Our target is an archaeal protein containing an OB domain, a fold built around a small barrel of β-strands. The site lies on those strands and their neighbouring loops.

Target sequence: MRQSKSTHRAKKTQAYRQKVSELVADSPVHRIELVLLRVYPRRMVYSDQYVGPVAAACGRDETGIVGVVLWNEQIEKVKVGDVLRIESGWCRSRNGELVVSTGKNGTMQILHR

Starting antibody Fv: VH: QVQLQQPGTDLVKPGASVKLSCKASGYNLTYHTMHWVKQRPGQGLEWIGNILLKNGKVNQNEKFKNKATLTVDKSSSTAYMHLSSLTSEDSAVYYCAIAYDNNAYWGQGTTLTVSS VL: DIVMTQSQKFMSTSVGDRVSVTCKASQNVNDYLAWYQQKPGQSPKALIYSADDRSSGVPDRFTGSGSGTDFTLTISDVQSEDLTEYFCEQYSSYPHTFGGGTKLEIK

Backbone model:
Amino acid sequence: MRQSKSTHRAKKTQAYRQKVSELVADSPVHRIELVLLRVYPRRMVYSDQYVGPVAAACGRDETGIVGVVLWNEQIEKVKVGDVLRIESGWCRSRNGELVVSTGKNGTMQILHR
Amino acid sequence: QVQLQQPGTDLVKPGASVKLSCKASGYNLTYHTMHWVKQRPGQGLEWIGNILLKNGKVNQNEKFKNKATLTVDKSSSTAYMHLSSLTSEDSAVYYCAIAYDNNAYWGQGTTLTVSS
Amino acid sequence: DIVMTQSQKFMSTSVGDRVSVTCKASQNVNDYLAWYQQKPGQSPKALIYSADDRSSGVPDRFTGSGSGTDFTLTISDVQSEDLTEYFCEQYSSYPHTFGGGTKLEIK
Repeated sequence: MRQSKSTHRAKKTQAYRQKVSELVADSPVHRIELVLLRVYPRRMVYSDQYVGPVAAACGRDETGIVGVVLWNEQIEKVKVGDVLRIESGWCRSRNGELVVSTGKNGTMQILHR
Repeated sequence: QVQLQQPGTDLVKPGASVKLSCKASGYNLTYHTMHWVKQRPGQGLEWIGNILLKNGKVNQNEKFKNKATLTVDKSSSTAYMHLSSLTSEDSAVYYCAIAYDNNAYWGQGTTLTVSS
Repeated sequence: DIVMTQSQKFMSTSVGDRVSVTCKASQNVNDYLAWYQQKPGQSPKALIYSADDRSSGVPDRFTGSGSGTDFTLTISDVQSEDLTEYFCEQYSSYPHTFGGGTKLEIK
């Protein structure tokens, strides 16, 4: 049982953009927009689902700060200060803190530099 | 592992109200939502709504907006569903459920019987 | 509301067979689809989430596939304990909605 976006009339605009304060762990992130605050050094991951470089990062919006996971070419596309949009992403809890990524099928776009 | 404890049965009279409980244990579920689902024979499964354990924010099926009220007691990790103005159509099994990690955990369900 | 349709209410199969249960959404749900198993008198058990990701502890013989509107749960090497009911759930948008269920029966 997972969190979904709102599709009703009164919530249409907010259903397209989630806030950090609204994130639910182990659930889809339909669309979120974050200012990238810091990117940590990359490391290699070797797992059943993914083999390649990963970097931790953190970003914020007007409601809070959240961890961000960057995969592969995403790491090199971003710079601190970028406004990122993640669509069809995933939210996960790591060590009691929330982390957002594009997940399996999500996309990342730089809106503003 | 996540465990969800629900009372097994409740028998109530038409017109009364009932407050069903779902106690979560096993992990920190602060950032997770508890869902409520109704199951009647012939009607299948119906999603009633969910509640974020962190702050009590509710998303609710419009069909149930005048029937069910979802609340949470964060200190005890217990979610509640208040059902009002009970009729025979409210007789069902009511489940709570929560997605955690790569699984979904369901309570055993409360069988509510509304009868005179 | 998004309508989830499982067109086959009953399906006959035999132990050892391969069977596919289908689920169709009335509009695009991306991969926000779960599959559940429910045995008589029991709560639902999670099998698949995100259309094709197996939940923890679910045997490899259960596989999910599809995206958008057409989804399939495939059970290979059917076991006697698999002869029960299966339903899908979309969680793309509120309200969440379930398929009507498909009961697998002995042939």

Residues are numbered sequentially along each chain. Every structure and binding effect here is inferred by computation, not observed. At the start, the heavy chain meets target Val24 to Asp26, the light chain reaches Pro28, Trp90 and Lys104, and both surround the target's N-terminus. Each trial modifies the best design so far, which we call the reference.

## Trial 1

We begin with heavy-chain Tyr31Leu and Leu52Phe. Tyr31, in CDR-H1, touches target Leu98 and forms a backbone hydrogen bond with Ala25; Leu52, in CDR-H2, grazes target Val24. For predicted binding, the pair is inconsequential, so the reference stays. Leu31 keeps those contacts, as expected for a bond needing only backbone. Phe52 rests against Val24 without evident benefit.

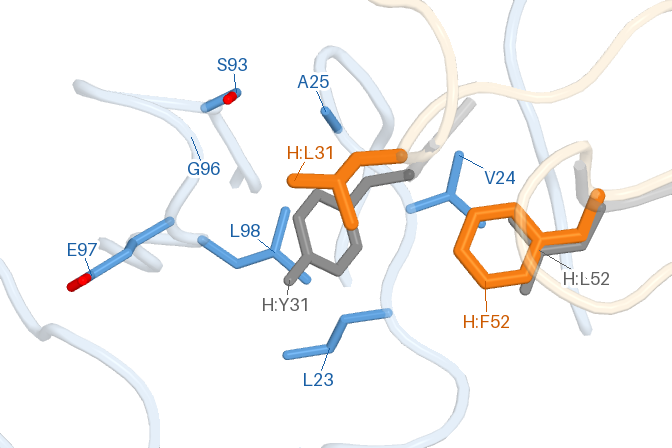
Heavy-chain Tyr31Leu and Leu52Phe near target Val24, Ala25 and Leu98, with old side chains gray, new ones orange and target residues blue. In every panel, a dashed line is a polar contact in that particular model; the text goes by what most predictions agree on, which may be fewer bonds.

## Trial 2

Next come heavy-chain Asp101Leu and light-chain Tyr32Arg and Glu89Leu. Asp101, in CDR-H3, bonds through its backbone to target Arg2 and Asp26, despite sharing the latter's charge. Tyr32, in CDR-L1, covers target Pro28 and His30, and Glu89, in CDR-L3, touches Met1. Predicted recognition is far poorer than in the reference. No reliable binding arrangement emerges, so contacts cannot tell us why.

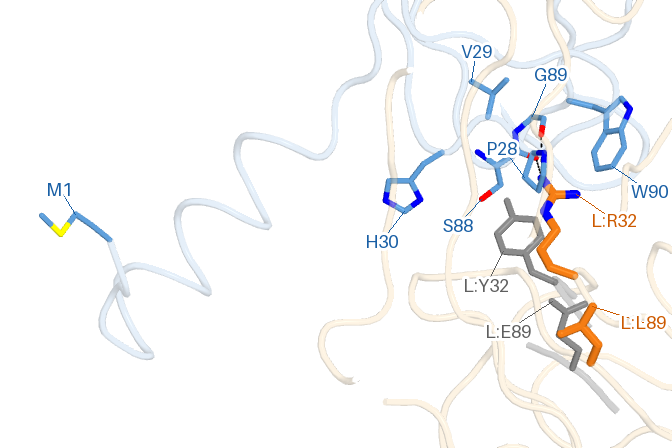
Light-chain Tyr32Arg and Glu89Leu with target Met1, Pro28 and His30.

## Trial 3

Here we take heavy-chain His32Asp and light-chain Ser92Gln. His32 lies against target Ala25 and hydrogen-bonds to Asp26, while Ser92, in CDR-L3, brushes target Ser4, Lys5 and His30. The computed outcome is a large loss. Again the antibody cannot be placed confidently, though replacing Asp26's partner with another acid could plausibly cause repulsion.

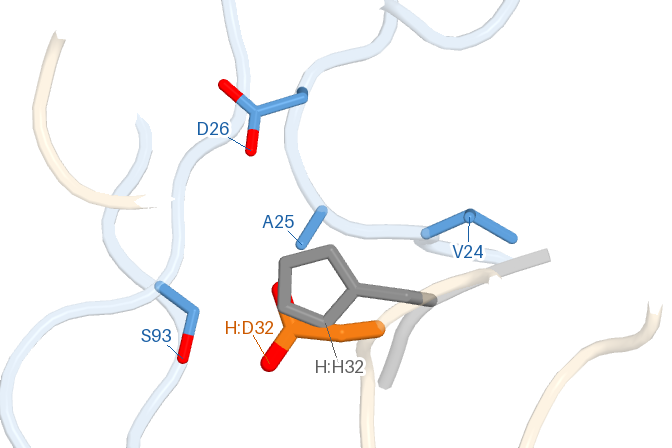
Heavy-chain His32Asp beside target Ala25 and Asp26.

## Trial 4

Now consider light-chain Ser50Trp and Ser92Leu. Ser50, in CDR-L2, skims target Trp90 and Lys104, and Ser92 has only its faint contacts. Interaction is predicted to be disfavoured. Trp50 meets target Trp90, Gly103 and Lys104, and Leu92 reaches Thr7, but CDR-H3 loses backbone bonds to target Met1 and Arg2. The added bulk may trade one set of contacts for another.

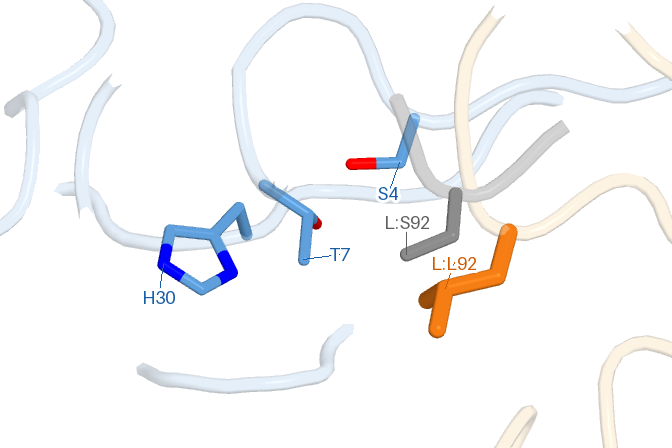
Light-chain Ser92Leu near target Ser4, Thr7 and His30.

## Trial 5

This trial combines heavy-chain Thr33Ile and Leu52Phe with light-chain Asp52Pro. Both heavy-chain residues border target Val24, and Asp52 forms a salt bridge with target Lys104. In the model, the binder appears to underperform the reference. Ile33 and Phe52 both contact Val24, but Pro52 has no steady partner. Losing the charge pair is a plausible cost.

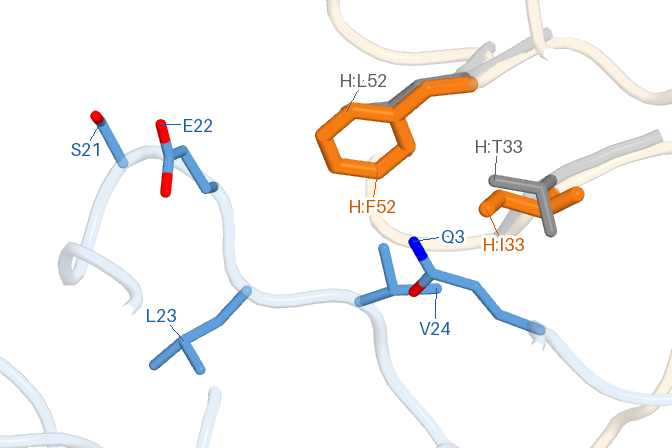
Heavy-chain Thr33Ile and Leu52Phe around target Gln3 and Val24.

## Trial 6

Light-chain Tyr32Ala and Asp52Tyr change the ring over target Pro28 and His30 and an acid paired with Lys104. For predicted binding, these mutations are harmful. Ala32 loses steady contact, and Tyr52 merely brushes target Asn105. Either the missing ring or the missing salt bridge could be responsible.

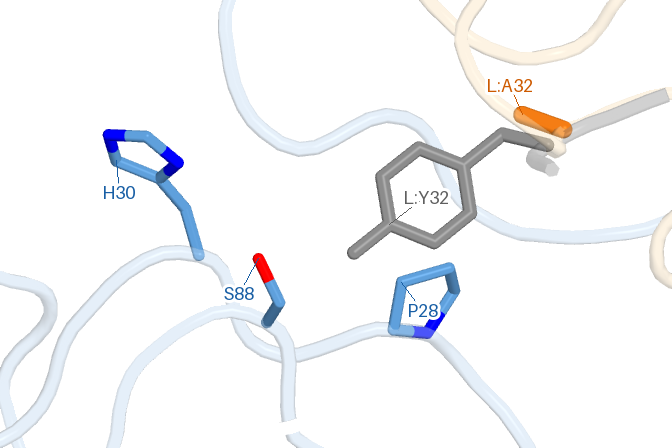
Light-chain Tyr32Ala near target Pro28, His30 and Ser88.

## Trial 7

We pair heavy-chain Asp101Leu with light-chain Tyr91Trp. Asp101 makes its backbone bonds to target Arg2 and Asp26, and Tyr91 leans on Arg2 and Pro28. Modelled recognition is much poorer than in the reference. Those contacts survive and the like-charge pairing disappears, so the result is not readily explained. The larger ring may disturb its neighbours, since light-chain Tyr32 and Tyr49 lose target His30 and Trp90, respectively.

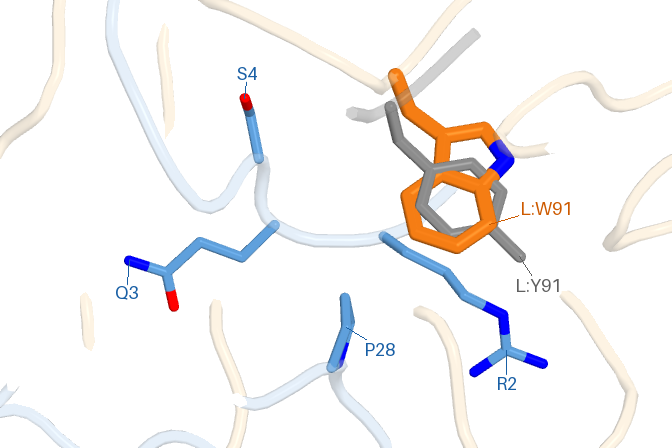
Light-chain Tyr91Trp beside target Arg2 and Pro28.

## Trial 8

Next are heavy-chain Tyr31Gly and light-chain Tyr49Asp and Tyr94Gln. Tyr31 touches target Ala25 and Leu98, framework Tyr49 touches Arg2 and Trp90, and Tyr94 hydrogen-bonds along Gln3 to Lys5. Against the reference, the predicted outcome is a wash, and nothing is kept. Gly31 retains the Ala25 bond but loses Leu98, Gln94 still follows the target's N-terminal segment, and Asp49 gains a salt bridge with Arg2. Gains and losses may cancel.

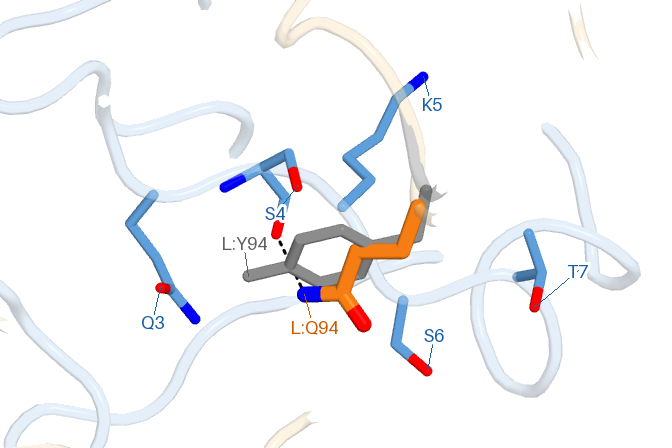
Light-chain Tyr94Gln along target Gln3 to Thr7.

## Trial 9

Here we have heavy-chain Tyr31Leu and Lys54Arg with light-chain Ser92Trp. Tyr31 meets target Ala25 and Leu98, Lys54 in CDR-H2 grazes Ser21, and Ser92 brushes Ser4, Lys5 and His30. Interaction is predicted to be favoured, and this becomes the reference.

The antibody shifts, losing some contacts with target Met1 and Arg2. Leu31 adds target Gly96 and Glu97, while Arg54 only skims Leu23. Trp92 spreads across target Gln14, Pro28, His30 and Ser88, with a backbone bond to His30. Its broad ring is a likely contributor, though its effect is not isolated.

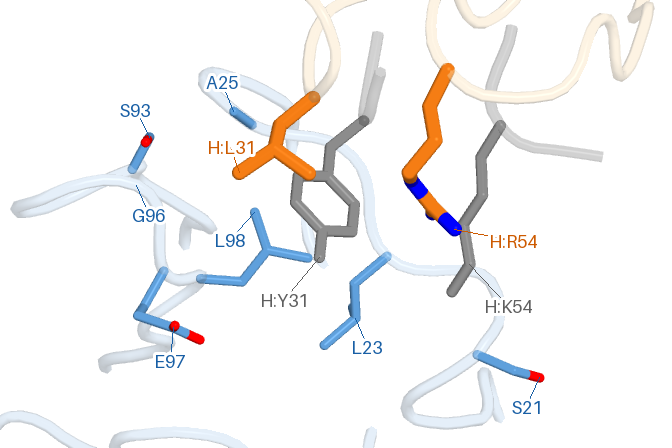
Heavy-chain Tyr31Leu and Lys54Arg near target Ser21, Leu23, Ala25 and Leu98.

## Trial 10

We turn to heavy-chain Thr33Asp and light-chain Tyr32Phe. Thr33 touches target Val24. Tyr32 now lies against target Pro28, Ser88 and Trp90, hydrogen-bonding to the backbone of Ser88 and Gly89. The modelled binder appears to outbind the reference, so both mutations carry forward. The pose moves again, with Asp33 still beside Val24. Phe32 keeps the packing without the hydrogen bonds, suggesting that the ring matters more than the hydroxyl.

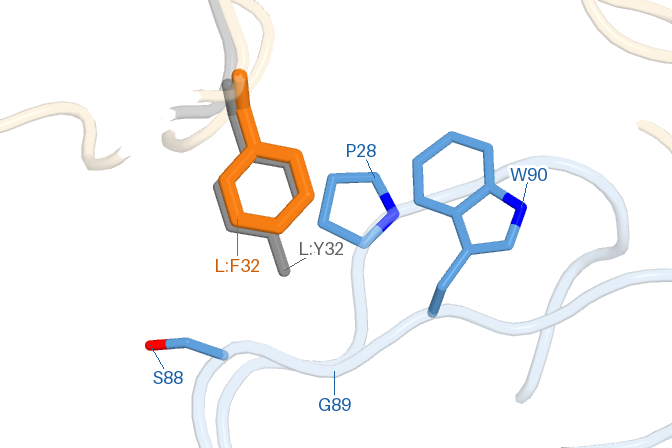
Light-chain Tyr32Phe among target Pro28, Ser88, Gly89 and Trp90.

## Trial 11

Now come heavy-chain Asp33Asn, beside target Val24, and light-chain Asn30Ile, in loose contact with target Ser88. For predicted binding, the pair is beneficial and gives a new reference. Asn33 keeps Val24, and Ile30 only brushes Ser88 and Asn105. The contacts explain little, although a neutral amide may suit the nonpolar valine better than a charge does.

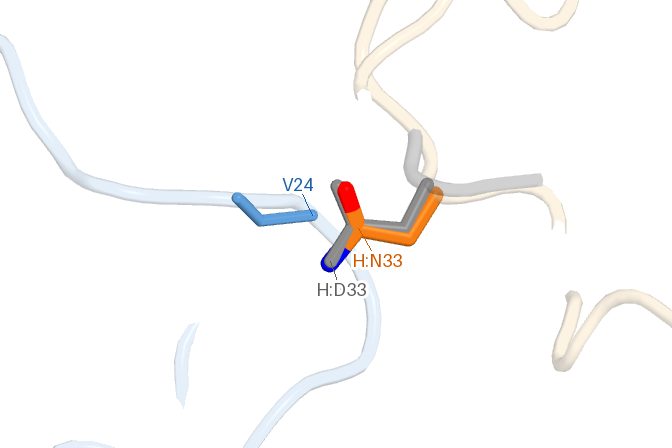
Heavy-chain Asp33Asn beside target Val24.

## Trial 12

This trial combines heavy-chain Leu31Tyr and Arg54Glu with light-chain Phe32Ile. Leu31 meets target Ala25, Gly96 and Leu98, Arg54 skims Ser21 and Leu23, and Phe32 spans Pro28, Ser88 and Trp90. Computed recognition is far poorer than in the reference. Tyr31 loses Gly96, Glu54 has no steady contact, and Ile32 retains only Trp90. Light-chain Tyr91 also leaves Pro28, so uncovering that proline may be costly.

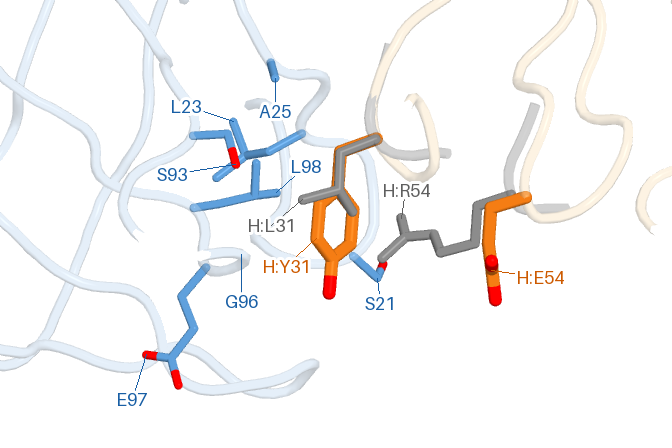
Heavy-chain Leu31Tyr and Arg54Glu near target Leu23, Gly96 and Leu98.

## Trial 13

Consider heavy-chain Leu52Tyr and Tyr100Lys. Leu52 now rests on target Val24, and Tyr100, in CDR-H3, grazes Asp26. The predicted outcome is a wash, leaving the reference unchanged. Tyr52 adds a hydrogen bond to the target's Leu23 backbone, which may merely replace one with water. Lys100 forms no salt bridge with Asp26.

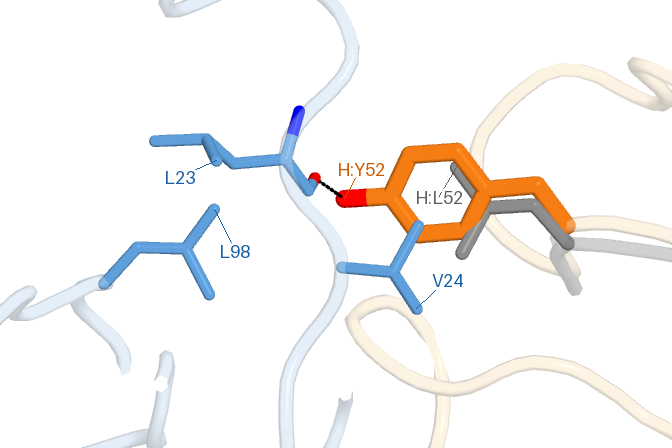
Heavy-chain Leu52Tyr near target Leu23 and Val24.

## Trial 14

Next are heavy-chain Leu31Gly and light-chain Tyr91Arg. Leu31 contacts target Ala25, Gly96 and Leu98, while Tyr91 now sits against Pro28 and Trp90. Interaction is predicted to be strongly disfavoured. Gly31 keeps only its backbone bond, and Arg91 hardly reaches Pro28. Glycine was tolerated in trial 8, so a charge at the nonpolar patch is the likelier problem, though the pose has since changed.

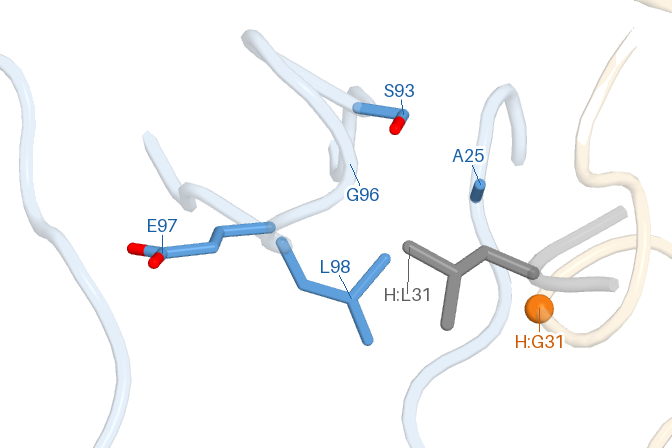
Heavy-chain Leu31Gly near target Ala25, Gly96 and Leu98.

## Trial 15

Here we take heavy-chain His32Ser and light-chain Trp92Asn. His32 touches target Ala25 and bonds to Asp26; Trp92 covers target Pro28, His30 and Ser88. The modelled binder appears to fall far short of the reference. The pose shifts, Ser32 loses the Asp26 bond, and Asn92 makes only backbone bonds, to target Ser4 and His30. Both side chains seem too small to replace the rings.

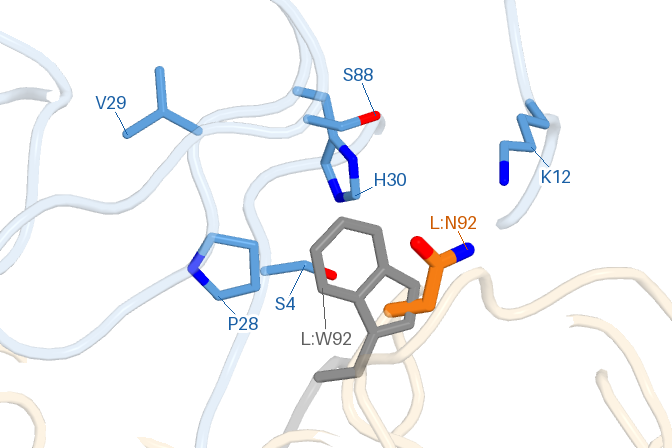
Light-chain Trp92Asn near target Ser4, Pro28, His30 and Ser88.

## Trial 16

We pair heavy-chain Ala99Gly with light-chain Phe32Leu. Ala99, in CDR-H3, brushes target Asp26, and Phe32 spans Pro28, Ser88 and Trp90. For predicted binding, the pair is very harmful. Gly99 still grazes Asp26, Leu32 loses Ser88, and light-chain Tyr91 again leaves Pro28. A flat ring may support its neighbour better than a branched side chain, although glycine could also loosen CDR-H3.

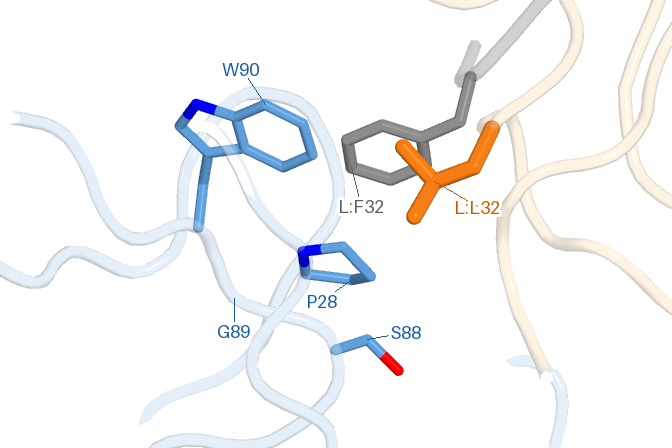
Light-chain Phe32Leu among target Pro28, Ser88 and Trp90.

## Trial 17

Now consider heavy-chain Ala99Arg and light-chain Asp31His. Ala99 brushes target Asp26, and Asp31 hydrogen-bonds to target Asn105. Predicted recognition is about equal to that of the reference, which stays. Arg99 reaches Asp26 and Trp90, while His31 touches Lys104 and Asn105 without the hydrogen bond. New packing may offset that loss.

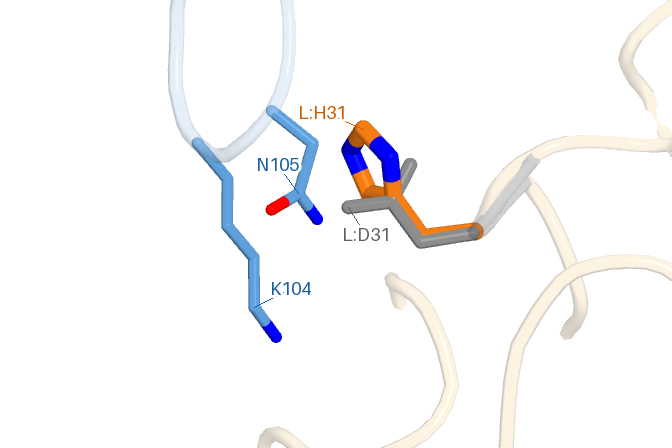
Light-chain Asp31His beside target Lys104 and Asn105.

## What this target wants

The best design comes from trial 11, with a confidently modelled interface and predicted binding far better than at the start. It carries heavy-chain Tyr31Leu, Thr33Asn and Lys54Arg, and light-chain Asn30Ile, Tyr32Phe and Ser92Trp.

Final design: VH: QVQLQQPGTDLVKPGASVKLSCKASGYNLTLHNMHWVKQRPGQGLEWIGNILLRNGKVNQNEKFKNKATLTVDKSSSTAYMHLSSLTSEDSAVYYCAIAYDNNAYWGQGTTLTVSS VL: DIVMTQSQKFMSTSVGDRVSVTCKASQNVIDFLAWYQQKPGQSPKALIYSADDRSSGVPDRFTGSGSGTDFTLTISDVQSEDLTEYFCEQYWSYPHTFGGGTKLEIK

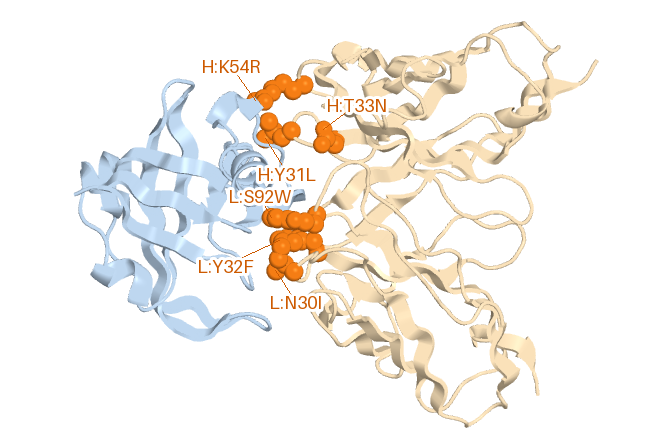
The final complex, with the target pale blue, the binder pale orange and side chains that differ from the start as orange spheres.

Because mutations always came in groups, each preference is an inference. The predictions chiefly favor an aromatic cluster, light-chain Phe32, Tyr91 and Trp92, over target Pro28, His30, Ser88 and Trp90. Beside it, they favor the acidic light-chain Asp52 and Asp53 facing target Lys104.

On the heavy chain, they favor His32 bonding to target Asp26, Leu31 against Gly96 and Leu98, and neutral Asn33 and Leu52 beside Val24. The backbones of heavy-chain residues 31 and 101 bond to target Ala25 and Asp26, respectively.

They argue against small, aliphatic or charged replacements in the aromatic cluster, and against tryptophan at light-chain position 91. They also discourage removing heavy-chain His32 or light-chain Asp52, or putting leucine at heavy-chain position 101. Extra contacts from heavy-chain positions 52 and 99 bring no evident predicted gain.